# Mutating a nanobody against a DUF7736 domain

The surface covered by this nanobody belongs to a DUF7736 domain-containing protein from the Parcubacteria group. It includes a loop with exposed backbone, a neighbouring helical patch bearing an arginine and a histidine, and a leucine- and methionine-rich helix near the C-terminus.

Target sequence: MEKLFHIGDVLSVTTGYIVSSRQLDGISDIVKFMTGDNSLCRHQVPRASEECKPYLLEQYPQLRGVDASGVTSENWQKWIDEQVARFGEKLSVRPIPEERHKFRNPLDELQKLMGADKVIPISVY

Starting nanobody: QVQLQESGGGLVAAGGSLRLSCAASGNTSNIYAVGWYRQAPGKERELVASIDRDGVTLYADSVKGRFTISRDNAKNTVYLAMASLKPEDTAVYYCAALVQLRGIPPRIKDVFTSYWGQGTQVTVSS

Backbone model:
């Protein structure tokens, strides 16, 4: 089973930077498809993205050299257009092996995520 | 920046009800989820209920069937309706918002940040 995804969704996962025009929604869609876990809450997407990254790079080794660390809001459209010219606008994506995805309780993950920020210094930087 | 203001806490007899409110102001369009935490003396802060932007609700087992989280988007306010209150529910209740950063190019691992209210005391007498 394969599904087409925009290059921005794919590169968001492979680079670790949000370069999708749909931002986290685009990343959520590709990782739900790749993991087969339609129950993922958006706060679980970063972990699922890390699960999917090596499998996208296995499917498309030519993406290993793509770096998004210099992308800004000012140059994003030009950068995406360059990637479309190099790799095509959409890529066909296959799921990861079922056993590679970890199902986690969404409340527990939310507690950990919000708990990491529970101490806010009075003098903020 | 998001600011959160809790209200509705107080003293109530066991078996009673209260409704807490969490009013959000500032850049509220990026709020992904709002949660209610509680902290009793000598205990760690516990997430008891949350509601996300899609309306999905999550509850801790200790409050299922007694607490209901809901949202009024026109007022940017999240409510926690607490019924059948027990002395064990006595705590400071905190509202917290998980904000999804928008724009390009945050790293996926850095996409969420959180904001906290000051807390409201709920005391349930036996």
């Amino acid at each position: 089973m394969e599904k087409l995804f925009h290059i921005g969704d794919v590169l968001s996962v492979t680079t670790g930077y949000i370069v999708s025009s749909r931002q986290l929604d685009g990343i959520s869609d590709i990782v739900k498809f790749m993991t087969g876990d339609n129950s993922l809450c958006r706060h679980q997407v970063p972990r699922a993205s890390e699960e999917c990254k090596p499998y996208l790079l296995e499917q498309y080794p030519q993406l290993r050299g793509v770096d998004a660390s210099g992308v800004t809001s000012e140059n994003w459209q030009k950068w995406i257009d360059e990637q479309v010219a190099r790799f095509g606008e959409k890529l066909s994506v296959r799921p990861i092996p079922e056993e590679r995805h970890k199902f986690r309780n969404p409340l527990d993950e939310l507690q950990k995520l919000m708990g990491a920020d529970k101490v806010i210094p009075i003098s903020v930087y | 920046q998001v600011q959160l203001q809790e209200s509705g806490g107080g003293l109530v007899a066991a078996g009673g009800s209260l409704r807490l409110s969490c009013a959000a102001s500032g850049n509220t369009s990026n709020i992904y989820a709002v949660g209610w935490y509680r902290q009793a003396p000598g205990k760690e802060r516990e997430l008891v209920a949350s509601i996300d932007r899609d309306g999905v609700t999550l509850y801790a087992d200790s409050v299922k069937g007694r607490f209901t989280i809901s949202r009024d988007n026109a007022k940017n306010t999240v409510y926690l309706a607490m019924a059948s209150l027990k002395p064990e529910d006595t705590a400071v209740y905190y509202c917290a918002a998980l904000v999804q950063l928008r724009g390009i190019p945050p790293r996926i691992k850095d996409v969420f940040t959180s904001y906290w209210g000051q807390g409201t005391q709920v005391t349930v007498s036996s």

All structures and effects on binding were computed, and none has been tested by experiment. Residues are numbered sequentially along each chain, not by an antibody scheme. Each trial mutated the template, meaning the best design up to that point, and was ranked against it.

## Trial 1: Pro106→Leu

The binder's Pro106, in CDR3, made a backbone-to-backbone hydrogen bond with target Ile18. The mutant ranked higher and became the template. Leucine kept the bond and also packed against Ile18, while binder Pro105 gained contact with target Tyr17 and binder Ser114 lost its hydrogen bond to target Asp117. Extra nonpolar contact or a freer backbone may explain the gain.

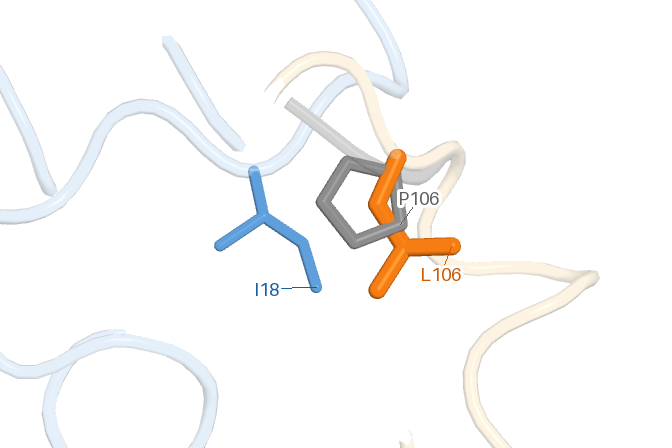
Pro106→Leu beside target Ile18, with the old side chain gray, the new one orange and target residues blue. In every panel, a dashed line is a polar contact in that particular model; some don't hold up in repeat predictions, and the text doesn't count them.

## Trial 2: Tyr32→Glu/Arg53→Ser/Pro105→Val

In CDR1, Tyr32 lay against target Arg42 and His43 and hydrogen-bonded to both. Arg53 in CDR2 had no lasting contact, and Pro105 rested on target Tyr17. This combination ranked higher, so all three mutations entered the template.

Glu32 formed a salt bridge with Arg42, which Ser53 only grazed. Val105 touched target Tyr17, Val71 and Thr72 and made a backbone hydrogen bond with Ile18, while binder Ile104 reached target Val19. Better charge matching and the backbone NH that proline lacks were both plausible benefits, but their shares could not be separated.

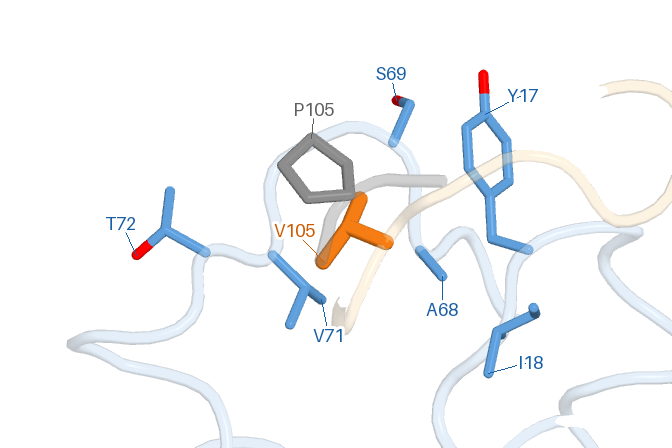
Pro105→Val with target Tyr17, Ile18, Val71 and Thr72.

## Trial 3: Val105→Ile

Val105 sat against target Tyr17, Val71 and Thr72, its backbone bonded to Ile18. Isoleucine ranked about level and was not adopted. It kept these contacts except for Tyr17, so the extra carbon apparently offered no net benefit.

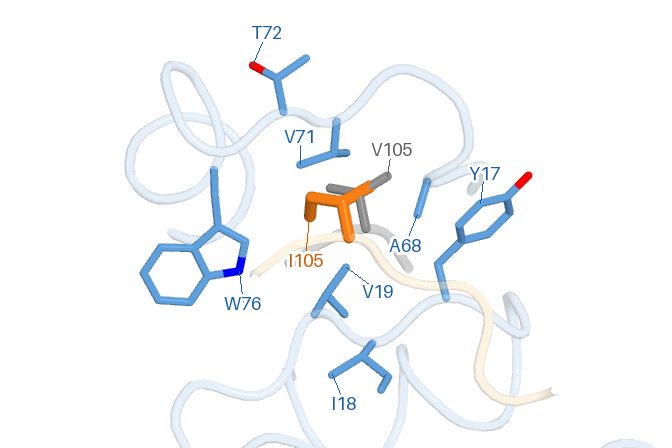
Val105→Ile among target Tyr17, Ile18, Val71 and Thr72.

## Trial 4: Gly103→Ser

Gly103 in CDR3 hydrogen-bonded through its backbone to target Gln23. The ranking hardly moved, and glycine stayed. Serine made the same bond, though binder Ile104 lost touch with target Val19. A small side chain seemed tolerable here.

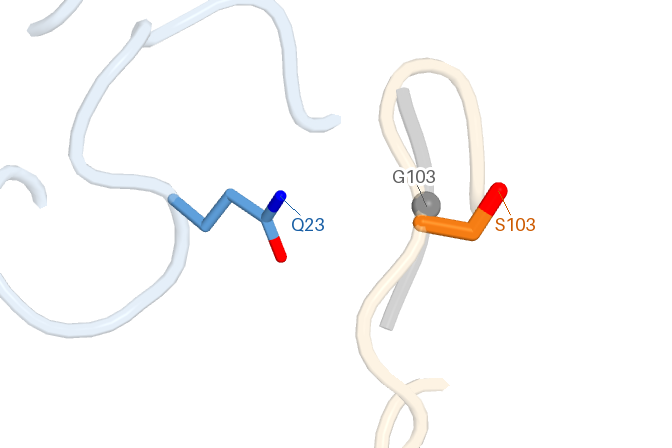
Gly103→Ser next to target Gln23.

## Trial 5: Ile104→Leu

The binder's Ile104 nestled against target Val19 and Trp76. Leucine ranked much the same, leaving the template unchanged. It touched the same residues, suggesting that this nonpolar spot accepted either branching pattern.

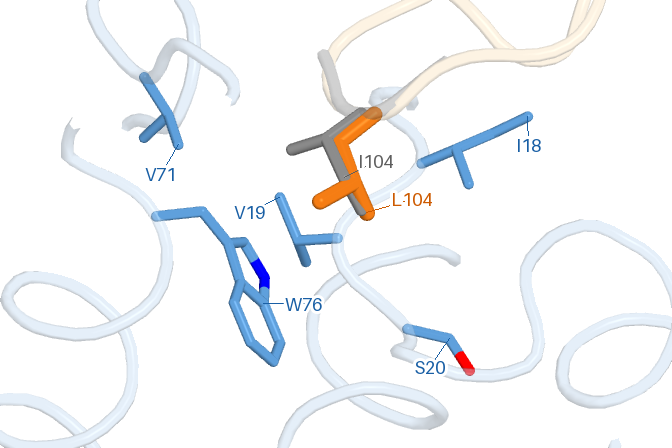
Ile104→Leu near target Val19 and Trp76.

## Trial 6: Val105→Thr

The mutation replaced the valine that contacted target Tyr17, Ile18, Val71 and Thr72. Threonine ranked on a par with it and was not kept. It lost Tyr17 and Thr72 but retained the Ile18 backbone bond and Val71 packing, adding a hydrogen bond to Val71's backbone. Valine, isoleucine and threonine all paired with Ile18, which may have mattered more than side-chain polarity.

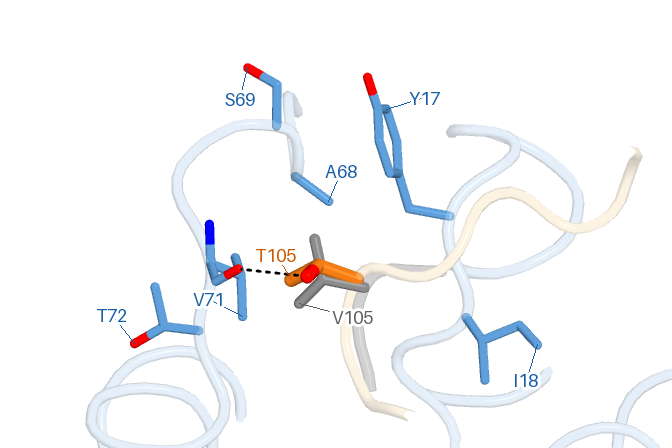
Val105→Thr with target Tyr17, Ile18, Val71 and Thr72.

## Trial 7: Leu58→Gly/Arg107→Lys/Ile108→Leu

Leu58 in CDR2 covered target Pro106 and Leu107. In CDR3, Arg107 leaned on target Tyr17, while Ile108 packed among Ser12, Gly16, Ile27, Pro46 and Ser49 and paired its backbone with Gly16. The variant ranked lower and was dropped.

Gly58 scarcely reached target Leu107, whereas Lys107 held on to Tyr17. Leu108 kept the backbone bond and gained Ile18, but no longer packed on Ser12 or Ser49. Framework contacts with target Gln111 also disappeared. Lost packing at binder position 58 or 108 could have been responsible.

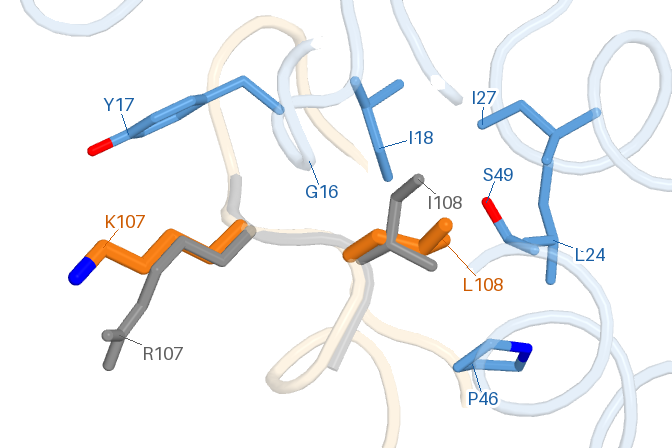
Ile108→Leu and Arg107→Lys with target Gly16, Tyr17, Ile18, Ile27 and Pro46.

## Trial 8: Glu32→Asp/Tyr59→Leu/Leu106→Tyr

Glu32 formed the salt bridge to target Arg42, Tyr59 in CDR2 brushed target Leu107, and Leu106 was backbone-bonded to target Ile18. Together these mutations ranked lower, and none was retained. Each replacement preserved its predecessor's contacts, and binder Arg107 even gained a hydrogen bond to target Tyr17. The contacts did not explain the decline.

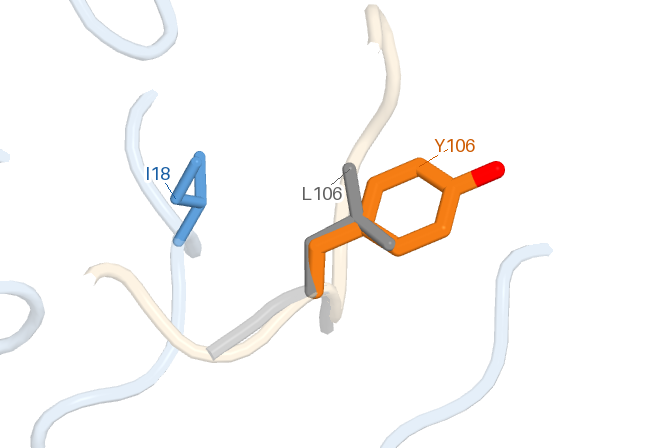
Leu106→Tyr beside target Ile18.

## Trial 9: Leu98→Tyr

Leu98 in CDR3 packed against Leu113 and Met114 on the target's C-terminal helix. Tyrosine ranked far lower and was discarded. It additionally touched target His43 and Leu110, but binder Arg102 came close to the like-charged target Arg42, and Ile104 lost target Val19. The larger ring may have crowded the site and displaced CDR3.

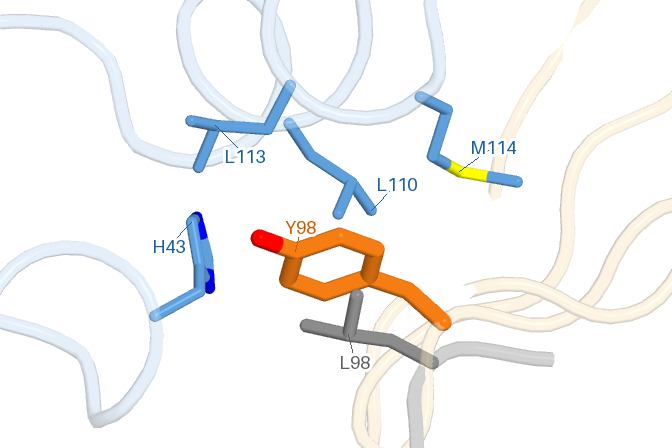
Leu98→Tyr among target His43, Leu110, Leu113 and Met114.

## Trial 10: Ile108→Ser

Ile108 occupied the pocket formed by target Ser12, Gly16, Ile27, Pro46 and Ser49. With serine the design ranked lower, so isoleucine remained. The backbone bond to Gly16 survived, but all the packing vanished. A new hydrogen bond from binder Tyr37 to target Gly115 apparently could not make up for an unfilled pocket.

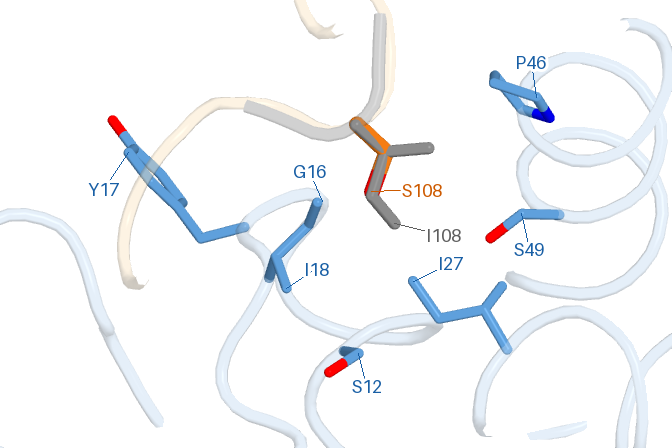
Ile108→Ser with target Ser12, Gly16, Ile27, Pro46 and Ser49.

## Trial 11: Ala97→Asp/Leu98→Ile/Leu106→Ile

Ala97 lay just within reach of target Met114, Leu98 contacted Leu113 and Met114, and Leu106 paired with the backbone of Ile18. This set ranked far below the template and was abandoned.

The new residues kept those contacts, with Ile98 adding target Leu110, but framework residues Tyr37, Arg45 and Leu47 lost interactions with target Gln111. A poorly solvated charge at 97 or altered branching at 98 might have shifted the framework, though no mutation was isolated.

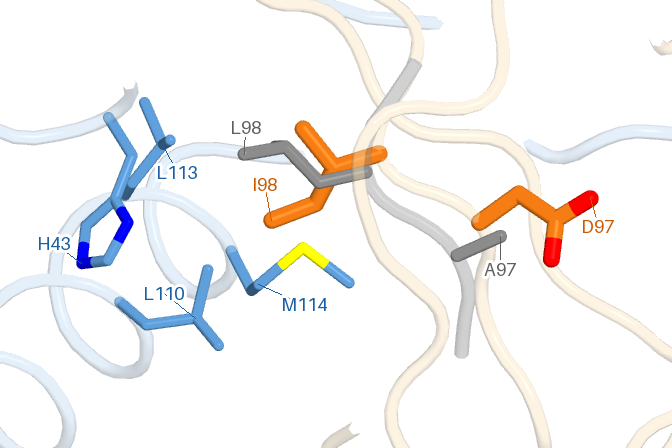
Leu98→Ile and Ala97→Asp near target Leu110, Leu113 and Met114.

## Trial 12: Arg102→His/Gly103→His/Arg107→Ile

Arg102 made only glancing contact with target Gln23, Gly103 bonded to it through the backbone, and Arg107 rested on target Tyr17. The triple mutant ranked lower and was set aside. His102 gained a hydrogen bond to Gln23 while His103 lost one, Ile107 stayed on Tyr17, and binder Ile104 left target Val19. Histidine may have been too bulky at 103, where serine had fitted, but the other mutations could also have contributed.

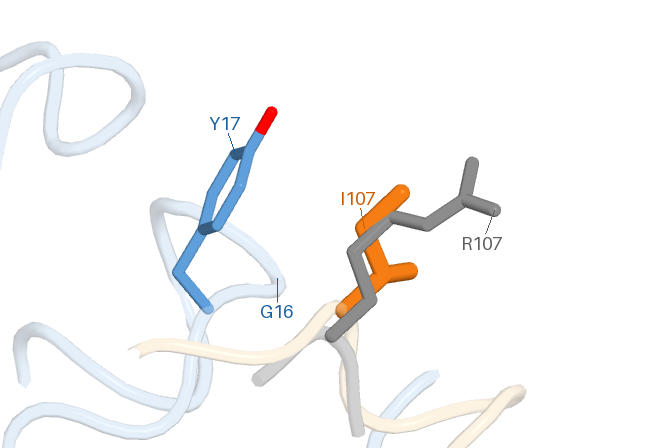
Arg107→Ile beside target Gly16 and Tyr17.

## Trial 13: Asp52→Leu

Asp52 in CDR2 had no persistent contact with the target. Leucine ranked higher and joined the template. It packed against target Cys41 and His43, while binder Ala33 gained contact with target Leu110 and Tyr37 hydrogen-bonded to that residue's backbone. A moderately sized nonpolar side chain probably filled space that the short, charged aspartate had left unused.

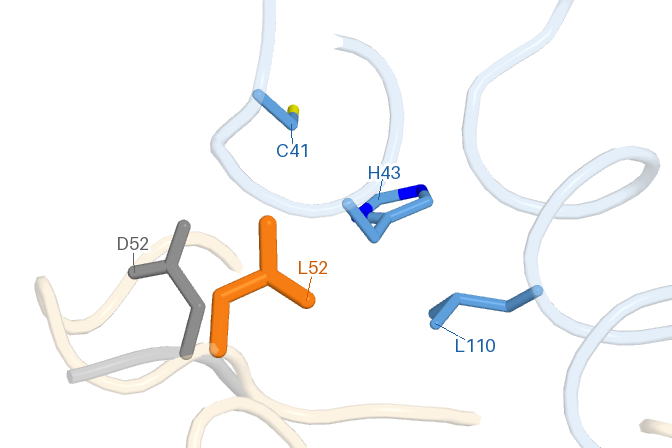
Asp52→Leu with target Cys41, His43 and Leu110.

## Trial 14: Leu58→Phe

The binder's Leu58 lay across target Pro106 and Leu107. Phenylalanine ranked lower, and leucine was kept. The ring touched the same residues, but hydrogen bonds from binder Tyr37 to target Leu110 and from binder Arg45 to target Gln111 were lost. The added bulk may have nudged the framework off this helix.

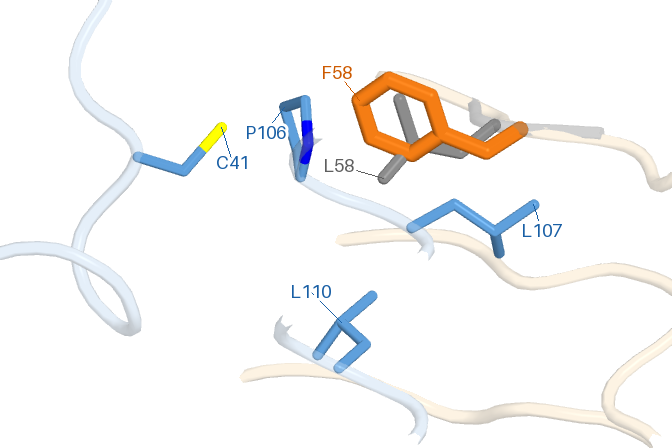
Leu58→Phe near target Pro106, Leu107 and Leu110.

## Trial 15: Tyr115→Phe

Tyr115, at the end of CDR3, only skimmed target Pro121. The mutant ranked essentially level, and the template stood. Phe115 had no stable contact, consistent with a peripheral position. Binder Leu98 gained target Leu110 while Tyr37 lost its bond to it, suggesting that this bond was not decisive by itself.

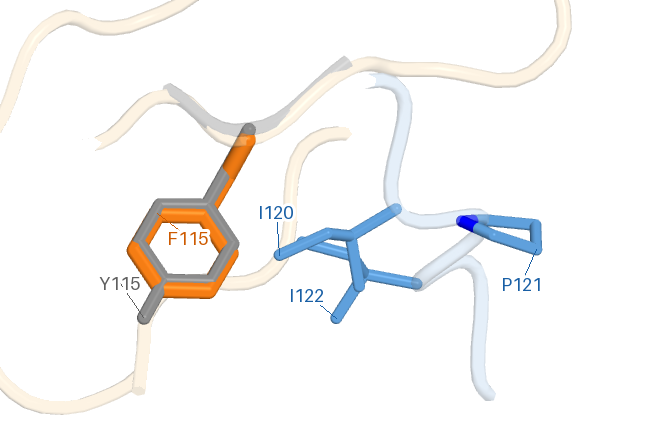
Tyr115→Phe near target Ile120, Pro121 and Ile122.

## Trial 16: Ser50→Met/Ile108→Phe/Tyr115→Phe

Ser50 in CDR2 lightly touched target Leu107 and Leu110, Ile108 filled the pocket by Gly16, and Tyr115 grazed Pro121. The combination ranked far lower and was not carried forward.

Met50 pressed against target Leu110, Gln111 and Met114, and Phe108 added Ile18 to the pocket contacts. However, binder Tyr37 and Arg45 lost interactions with the helix. Since Tyr115→Phe alone had been neutral, overpacking at 50, 108 or both was the likelier cause.

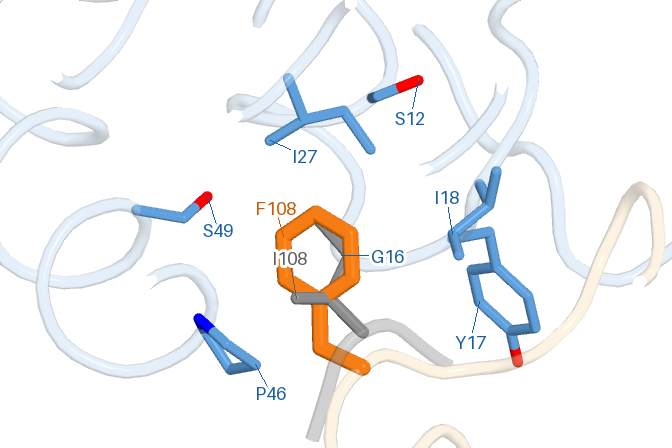
Ile108→Phe among target Ser12, Gly16, Ile18, Ile27, Pro46 and Ser49.

## Trial 17: Leu58→Phe/Arg107→Gln/Ser114→Phe

Leu58 contacted target Pro106 and Leu107, Arg107 lay on target Tyr17, and Ser114 touched target Met114. These mutations ranked far beneath the template, which stayed as it was.

Phe58 and Gln107 kept their partners, and Phe114 spread across target Leu113, Met114 and Asp117, bonding to the last through its backbone. Binder Ala33 and Tyr37 lost contacts with the helix. The fall exceeded that of Leu58→Phe alone, so the other mutations probably added to it, perhaps through crowding at 114.

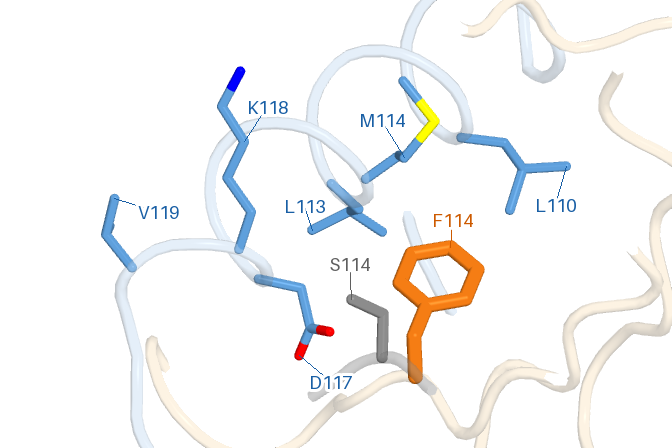
Ser114→Phe with target Leu113, Met114 and Asp117.

## Trial 18: Leu52→Phe

Leu52 packed on target Cys41 and His43. Phenylalanine ranked far lower and was rejected. It kept His43 but lost Cys41, and binder Tyr37 lost its bond to target Leu110. Taken with the aspartate result, this suggested a space that suited leucine but could not accommodate a rigid ring.

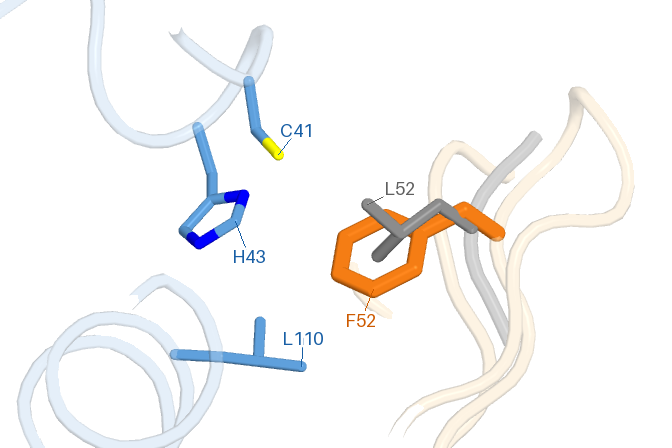
Leu52→Phe beside target Cys41, His43 and Leu110.

## The final design

The best design was the template from trial 13, carrying Tyr32→Glu/Asp52→Leu/Arg53→Ser/Pro105→Val/Pro106→Leu. In predicted binding, it ranked far higher than the starting nanobody.

Final sequence: QVQLQESGGGLVAAGGSLRLSCAASGNTSNIEAVGWYRQAPGKERELVASILSDGVTLYADSVKGRFTISRDNAKNTVYLAMASLKPEDTAVYYCAALVQLRGIVLRIKDVFTSYWGQGTQVTVSS

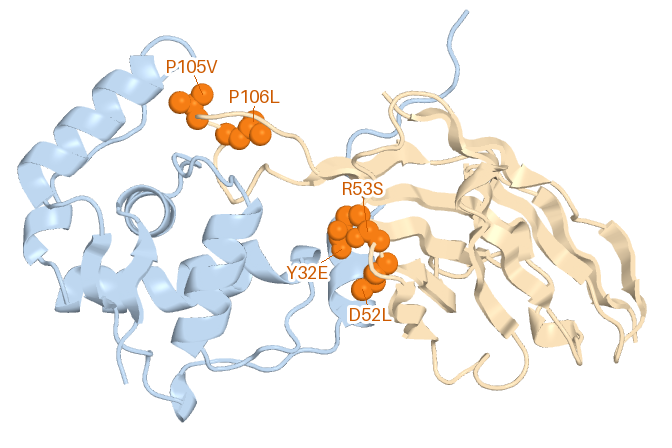
The final complex, with the target pale blue, the binder pale orange and side chains that differ from the start as orange spheres.

## What this target wants from a binder

The predictions favored a CDR3 that paired its backbone with target Gly16 and Ile18, using binder positions 105, 106 and 108. Leucine was preferred to proline at 106, while valine, isoleucine and threonine served equally at 105. Position 108 appeared to need a pocket-filling side chain such as isoleucine, position 104 accepted isoleucine or leucine, and 103 accepted glycine or serine.

Around target Cys41, Arg42 and His43, the models favored leucine at binder position 52. They also supported glutamate at 32 and serine at 53, although these were tested only together with Val105. Binder Phe112 packed on this patch too, but was never varied.

Along the target helix from Pro106 to Met114, the preferred arrangement was leucine at binder positions 58 and 98, with framework residues Tyr37, Arg45 and Leu47 seated against Gln111. The predictions argued against aromatic rings at 52, 58 and 98 and against shrinking 108 to serine. With less certainty, they disfavored charge at 97 and bulk at 50, 103 and 114. Added contacts often failed to help when the framework lost its hold on the helix.